# A helical minibinder against an archaeal HEPN domain

The surface we want to cover has two parts: a helical face, where nonpolar side chains lie among charged ones, and a neighbouring loop rich in proline and aromatic residues. It belongs to an archaeal HEPN domain-containing protein, and our binder is a 67-residue minibinder.

Here is the target: MSNLEEATRWLKQGERDLGAAMVLMDKEFYESACFHAQQASEKALKSLLFMKGQRTIITHSTRELFREVKKVIPEFKDLGRASMELDKHYIPPRYPDAFPSGSPFEYYTKEDADKCIKYAESILAEVRNFLAK

And here is the starting design: SREEYERELRELLAEIEARVSPEEQQNARFLVEAIIDRLEDYEDDSEEAENLFDYYMSLLRRVFLGE

Predicted starting complex, target first:
């Protein structure tokens, strides 16, 4: 599989997560919408690193992934704020408050989800621009 | 188990696809694929994975099947 084929696969998975986030937002599942917006962005940023030939990408952090993207694509738009804010919404599997009917699920708002989706859309739009070339 | 979760999610997706509009079929596919991916990060057969699976199965039925 070529670098471009691998990158395209990852971006396609990120697009699925963005689609999932939008459905969850529309149905008022705001915590899950934020989580999947983070996942969309994580996968989109990883796609660019795979495009550039990196094969060992072991972080879930959109902030760290953005920094790595800027190293190999210095002209990549400054989406550091978006990457940092989305990083807050990755919930590790071992963290006990990740489940329904408990905090933080009950305190996520529509505003939280809207911001997360807008940040993810910005990241995916910029990633698409680079993969289209 | 992870295989059982995935099988049940795909069976539910097929049920949803048979009963909803083409637009909602695409929405359900987006969500089911994202859920399967999320469950892969959990320890297999863990209580946390089972709770997340149960949450998403209920969510899918509520969102797409009106249950």
């Amino acid at each position: 599989m070529s670098n471009l084929e691998e990158a395209t696969r990852w971006l396609k998975q990120g697009e699925r997560d963005l689609g999932a986030a939008m459905v969850l937002m529309d149905k008022e599942f705001y915590e899950s919408a934020c989580f999947h917006a983070q996942q969309a962005s994580e996968k989109a940023l990883k796609s660019l690193l795979f495009m550039k030939g990196q094969r060992t990408i072991i972080t879930h952090s959109t902030r760290e992934l953005f920094r790595e993207v800027k190293k190999v694509i210095p002209e990549f738009k400054d989406l550091g704020r978006a990457s940092m804010e989305l990083d807050k919404h990755y919930i590790p599997p071992r963290y006990p408050d990740a489940f329904p009917s408990g905090s933080p699920f009950e305190y996520y708002t529509k505003e939280d989800a809207d911001k997360c989706i807008k940040y993810a859309e910005s990241i995916l739009a910029e990633v698409r621009n680079f993969l289209a070339k | 188990s992870r295989e059982e979760y995935e099988r049940e999610l795909r069976e539910l997706l097929a049920e949803i696809e048979a009963r909803v509009s083409p637009e909602e079929q695409q929405n359900a596919r987006f969500l089911v694929e994202a859920i399967i991916d999320r469950l892969e990060d959990y320890e297999d057969d863990s209580e946390e994975a089972e709770n997340l699976f149960d949450y998403y199965m209920s969510l899918l039925r509520r969102v797409f099947l009106g249950e």

Every structure and outcome you will meet comes from computational prediction, with no experiment to confirm it.

Initially, binder helix 2 lays Asn27, Phe30 and Leu31 against target Val23, Gly19 and Leu24, while helix 3 gathers Leu59, Arg62 and Val63 around target Phe29. Each variant is built on, and compared with, the best design so far, which I call the template.

## Helix 3 and its neighbours

We begin with L52A and Y55F, a large predicted gain. Binder position 52 has no steady contact either way. At 55, removing the hydroxyl trades a hydrogen bond to target Ser32 and packing against Phe105 for contact with Ala98. The binder shifts, its Tyr56 switching hydrogen bonds from target His36 to Asp97. We cannot yet separate the mutations, and both enter the template.

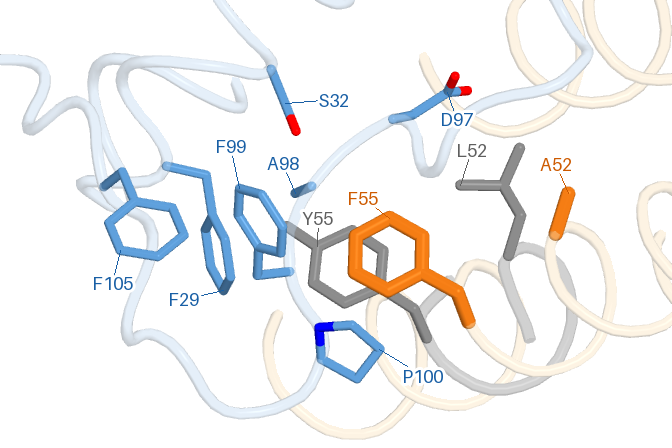
Y55F and L52A near target Ser32, Ala98 and Phe105, with old side chains gray, new ones orange and target residues blue. Here and below, any dashes link polar atoms that lie close in one sampled model; the text goes by what most predictions agree on, which may be fewer bonds.

Next, V63A brings a large predicted loss. Binder Val63 rests against target Lys27 and Phe29, and with alanine the binder cannot be placed reliably. This template probably depends on valine's extra nonpolar surface, so valine stays.

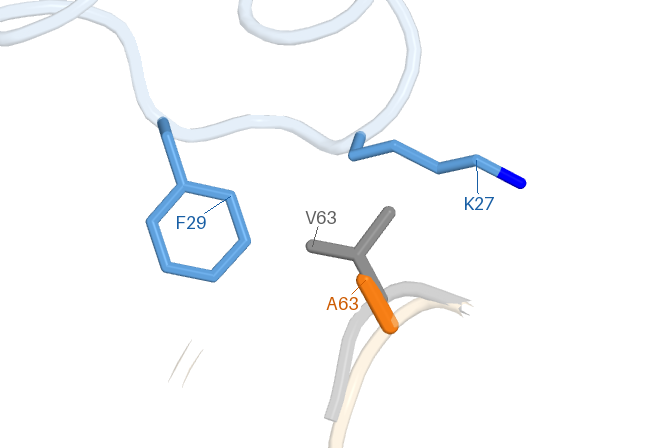
V63A laid onto the earlier pose, beside target Lys27 and Phe29.

Pairing L31E with V63I gives a large predicted loss. No dependable complex emerges. Binder Leu31 normally meets target Leu24, where burying a charge should be costly, though the larger isoleucine at 63 may contribute.

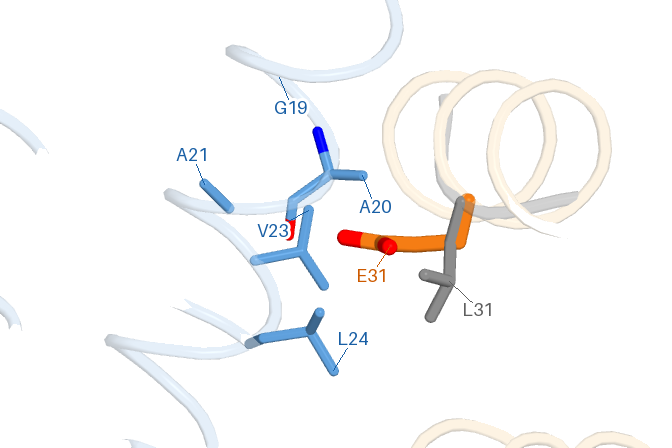
L31E superimposed on the earlier pose, near target Ala20, Val23 and Leu24.

Now take the reversal F55Y: a large predicted loss. Binder Tyr55 recovers its hydrogen bond to target Ser32 and leans on Phe99 instead of Ala98, while salt bridges to target Lys43 and Asp97 disappear and one to Arg16 forms. This isolates position 55. Apparently the hydrogen bond does not repay the cost of accommodating the hydroxyl.

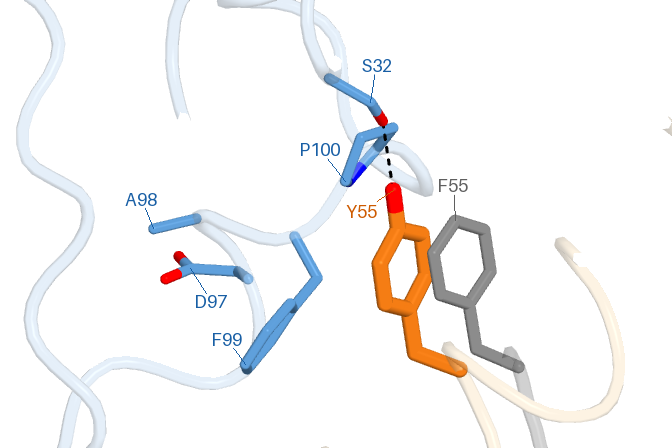
F55Y among target Ser32, Ala98 and Phe99.

## Along helix 2

With R38W we get a large predicted loss. Binder Arg38 lies against target Phe35 and Pro93, hydrogen bonds to the Ile91 backbone and pairs with Asp97. Tryptophan leaves the binding arrangement uncertain, perhaps because its rigid ring fits poorly where a flexible chain can settle.

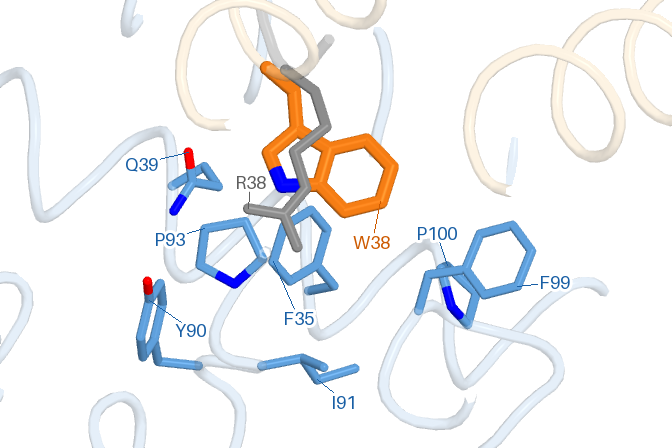
R38W beside target Phe35, Ile91 and Pro93.

Combining N27K, R38L and D54Q yields a predicted gain. Binder Lys27 keeps the contact with target Val23 and adds a salt bridge to Asp26, despite approaching the target's own Lys27. Binder Leu38 retains target Phe35 without arginine's polar bonds, and Gln54, on helix 3, reaches target Pro96. The pose shifts, moving binder Asp37 from target Lys43 to Arg16 and away from Asp17. All three mutations go forward, with the credit undivided.

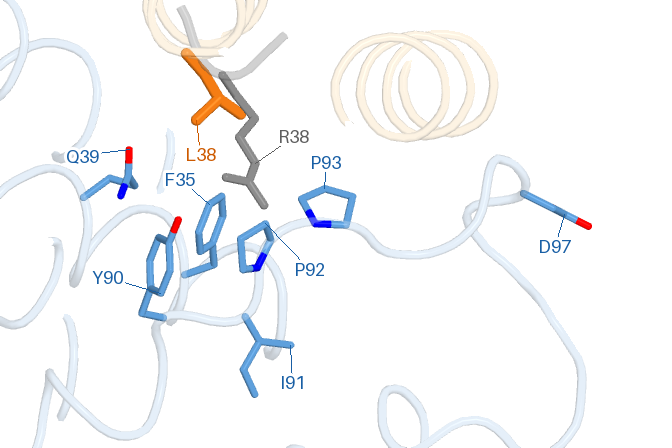
R38L with target Phe35, Pro93 and Asp97.

For K27L with F30W, the result is a large predicted loss. The binder has no convincing placement. Leucine cannot keep the salt bridge to target Asp26, and tryptophan may be too bulky against target Gly19; either could be responsible.

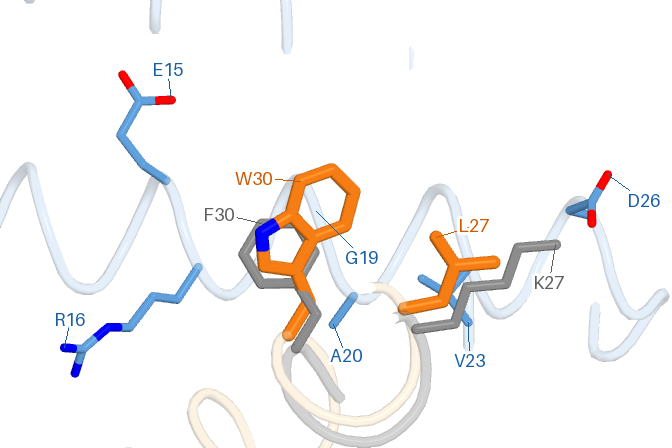
F30W and K27L facing target Gly19, Val23 and Asp26.

L31F together with V63I produces a large predicted loss. Binder Leu31 now sits against target Ala20 and Leu24, where a ring might be crowded. But the variant offers no trustworthy geometry, and isoleucine at 63, present in an earlier loss too, is equally suspect.

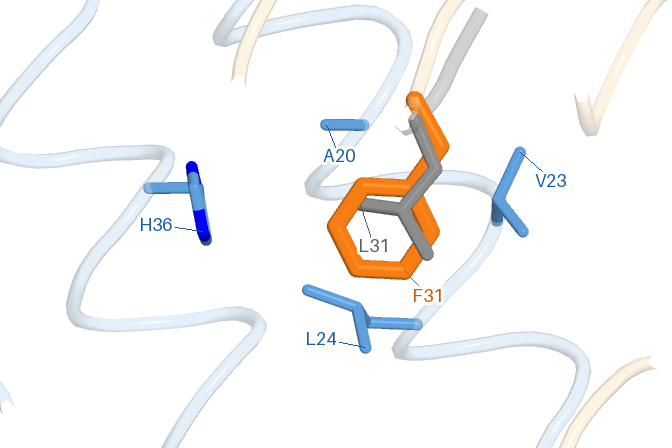
L31F near target Ala20, Leu24 and His36.

F30I alone gives a predicted gain. Binder Phe30 covers target Gly19; isoleucine keeps that contact and adds Val23. Glycine leaves a shallow hollow on a helix, and a compact, branched side chain plausibly fits between it and the valine one turn along. Ile30 joins the template.

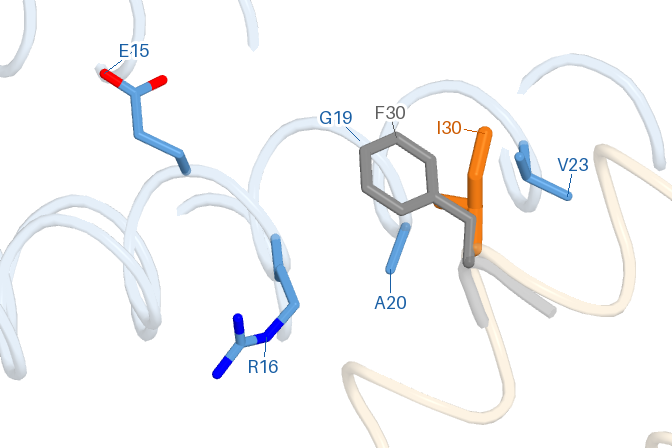
F30I against target Gly19 and Val23.

Making E24L, E33I and L38F at once leads to a large predicted loss. The complex becomes uncertain. The mutations remove binder Glu24, which pairs with target Lys27, and binder Glu33, which grazes target Arg16, while adding bulk beside target Phe35. Lost charge pairing and crowding are both plausible causes.

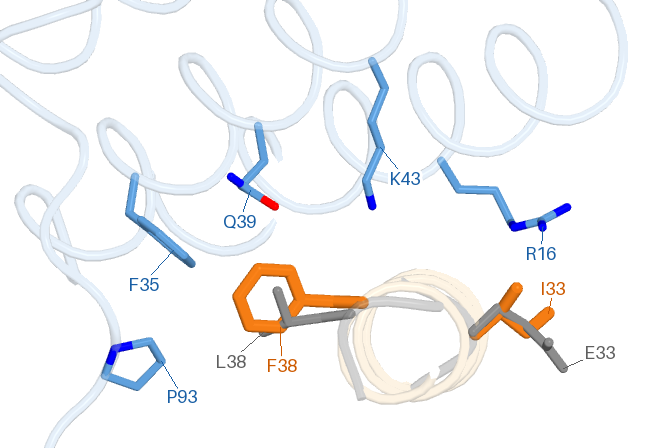
L38F and E33I overlaid on the earlier pose, near target Arg16, Phe35 and Pro93.

The conservative D41E leaves the prediction essentially unchanged. Binder Asp41 forms a salt bridge with target Lys43, whereas the longer glutamate rests against target Trp10. The exchange seems roughly even, and the template keeps aspartate.

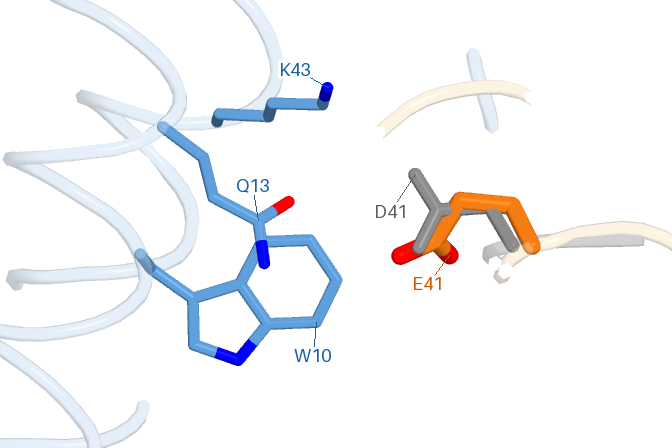
D41E beside target Trp10, Gln13 and Lys43.

## Around target Phe29 and the proline-rich loop

On helix 3, S58R with V63A delivers a predicted gain. Where binder Ser58 simply touches target Asp97, arginine also reaches Phe99 and hydrogen bonds to the Pro96 backbone. Binder Ala63 preserves the contacts with target Lys27 and Phe29, and its backbone hydrogen bonds to that lysine. Both mutations are carried forward. Remember that V63A alone is a large loss on an earlier template: arginine's hold on the loop, or the intervening changes, may make alanine acceptable here.

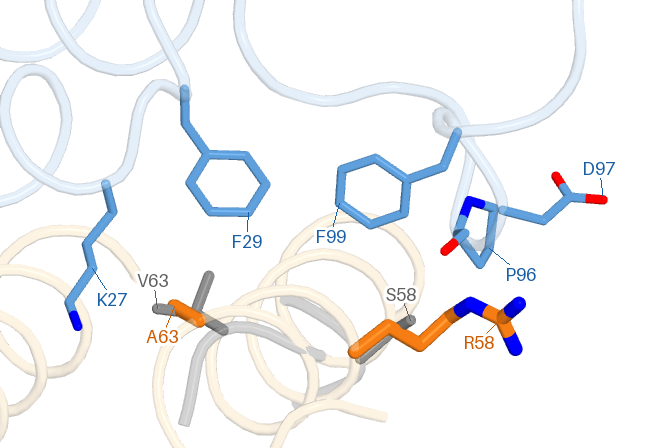
S58R and V63A with target Lys27, Phe29, Pro96, Asp97 and Phe99.

L31A plus N51H comes out as a large predicted loss. No reliable pose remains. Alanine shortens the binder side chain covering target Ala20 and Leu24, while histidine replaces binder Asn51, which hydrogen bonds to the target Arg94 backbone and touches Pro96. Either patch could account for the result.

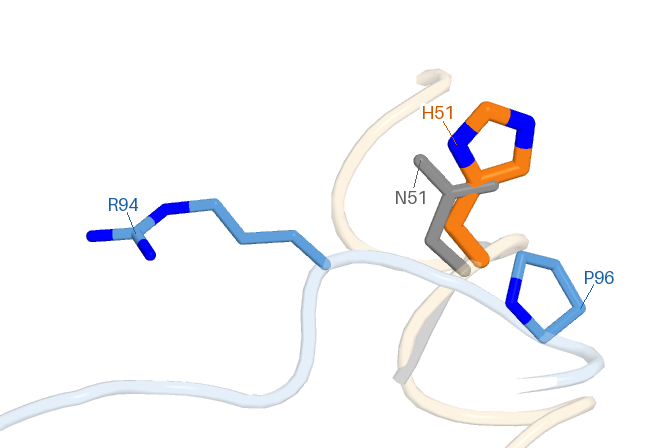
N51H placed on the earlier pose, next to target Arg94 and Pro96.

The variant carrying E24Q, N51Q and L59F shows a large predicted loss. Its placement is unresolved, so we reason from the template. Binder position 24 loses the charge that pairs with target Lys27, position 51 lengthens beside the loop, and position 59 puts a ring where leucine nestles among target Leu24, Phe29 and Phe99.

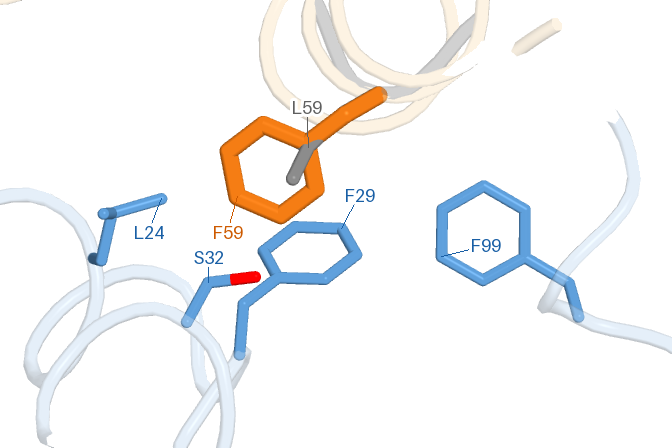
L59F laid over the earlier pose, among target Leu24, Phe29 and Phe99.

Introducing R58Y and A63Y causes a large predicted loss. Binder Tyr58 meets target Tyr95 in place of arginine's partners, and binder Tyr63 keeps target Phe29 but loses Lys27. Binder Asn51 also gives up its bond to target Arg94. The new aromatic packing seems a poor substitute for hydrogen bonds involving the backbone.

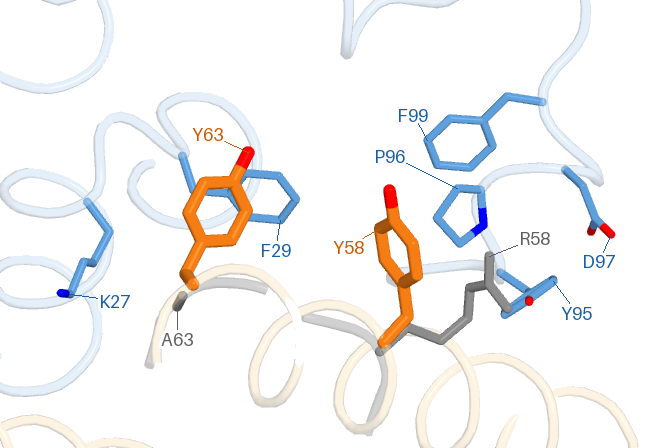
R58Y and A63Y near target Lys27, Phe29, Tyr95 and Pro96.

On its own, L59Y is a large predicted loss. The binder no longer finds a well-defined position. This single mutation suggests that the space among target Leu24, Phe29 and Phe99 suits leucine better than a long ring with a polar tip.

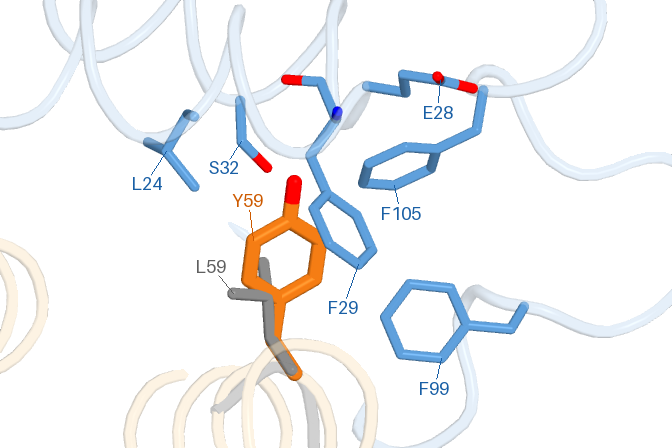
L59Y superimposed on the earlier pose, with target Leu24, Phe29 and Phe99.

When D37R accompanies L59F, we see a large predicted loss. Binder Asp37 touches target Gln13 and pairs with Arg16, so arginine would turn attraction into repulsion. With no credible complex, we cannot separate that from the ring at 59, although every variant with an aromatic there fares badly.

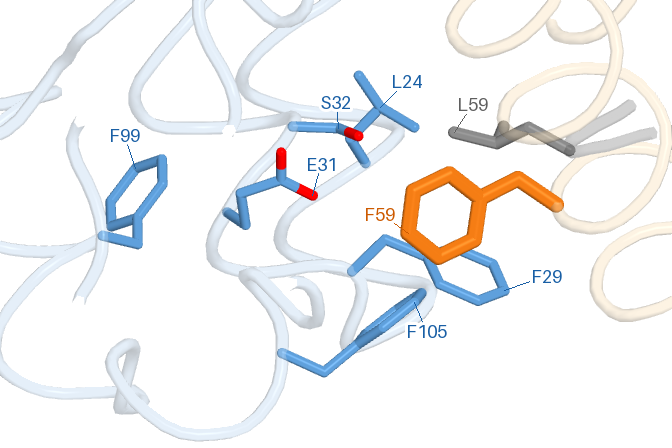
L59F surrounded by target Leu24, Phe29, Ser32 and Phe99.

## Beside target Pro93

Restoring leucine with A52L makes no appreciable predicted difference. Binder Ala52 only brushes target Pro93; leucine settles against it, but binder Leu31 loses target Ala20. Alanine stays, and the result fits the view that Y55F drives the first gain.

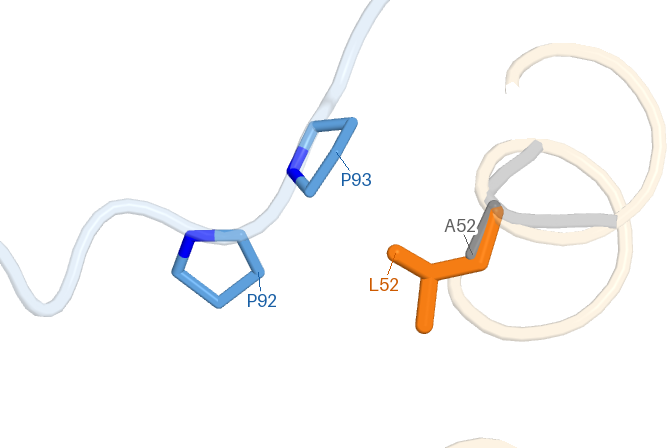
A52L next to target Pro92 and Pro93.

With F55W, the prediction holds about level. Binder Phe55 contacts target Pro93, Ala98, Phe99 and Phe105; tryptophan keeps Pro93 and Phe99 and exchanges the others for Ser32 and Pro96. Binder Arg58 also gains a salt bridge to target Asp97. A larger ring evidently fits this template, hinting that tyrosine's earlier difficulty lies in its hydroxyl. Phenylalanine is retained.

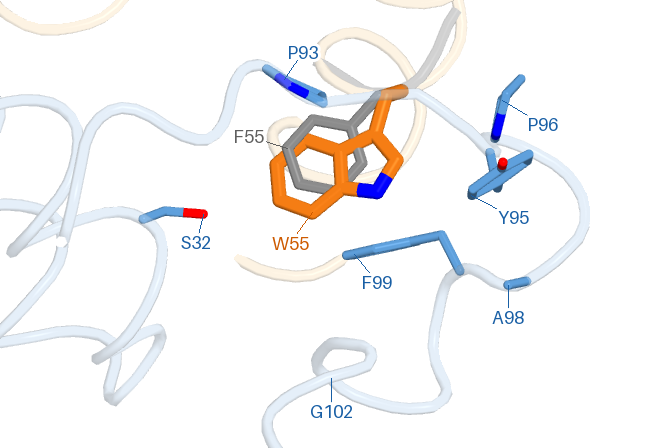
F55W among target Ser32, Pro93, Pro96 and Phe99.

## The whole interface

The best design overall is the template that emerges from S58R and V63A. It carries N27K, F30I, R38L, L52A, D54Q, Y55F, S58R and V63A, and shows a large predicted gain over the start, with a confidently modelled interface.

Its sequence is: SREEYERELRELLAEIEARVSPEEQQKARILVEAIIDLLEDYEDDSEEAENAFQFYMRLLRRAFLGE

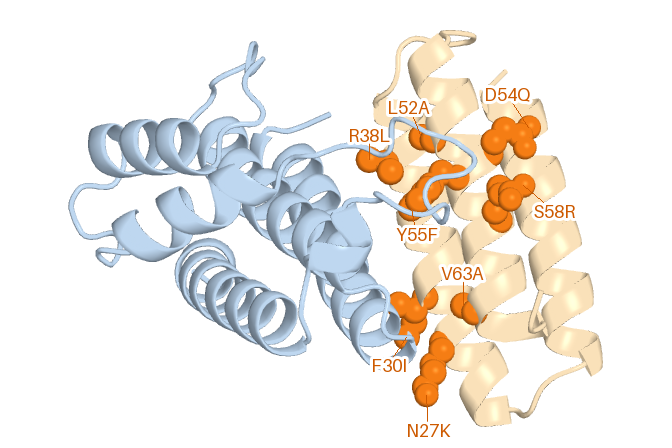
The final complex, with the target pale blue, the binder pale orange and side chains that differ from the start as orange spheres.

So what does this target want? Along its helical face, the predictions favor medium-sized aliphatic side chains on the binder: isoleucine at 30 over target Gly19 and Val23, leucine at 31 over Ala20 and Leu24, leucine at 38 against Phe35, and leucine at 59 beside Phe29. Around these, they favor complementary charges, with binder Glu24, Lys27 and Asp37 facing target Lys27, Asp26 and Arg16, although none of those pairs is tested alone.

At the target's loop, the predictions favor a hydroxyl-free aromatic at binder position 55, with Asn51 and Arg58 supplying hydrogen bonds to the target backbone. Binder positions 41 and 52 tolerate the changes tried, while the choice of valine or alanine at 63 depends on context.

The clearest things to avoid in the binder are tyrosine at 55 or 59 and tryptophan at 38. Extra bulk at 30, replacements for Leu31, phenylalanine at 59 and broken charge pairs also accompany predicted losses, but that evidence comes from combined mutations and is less certain.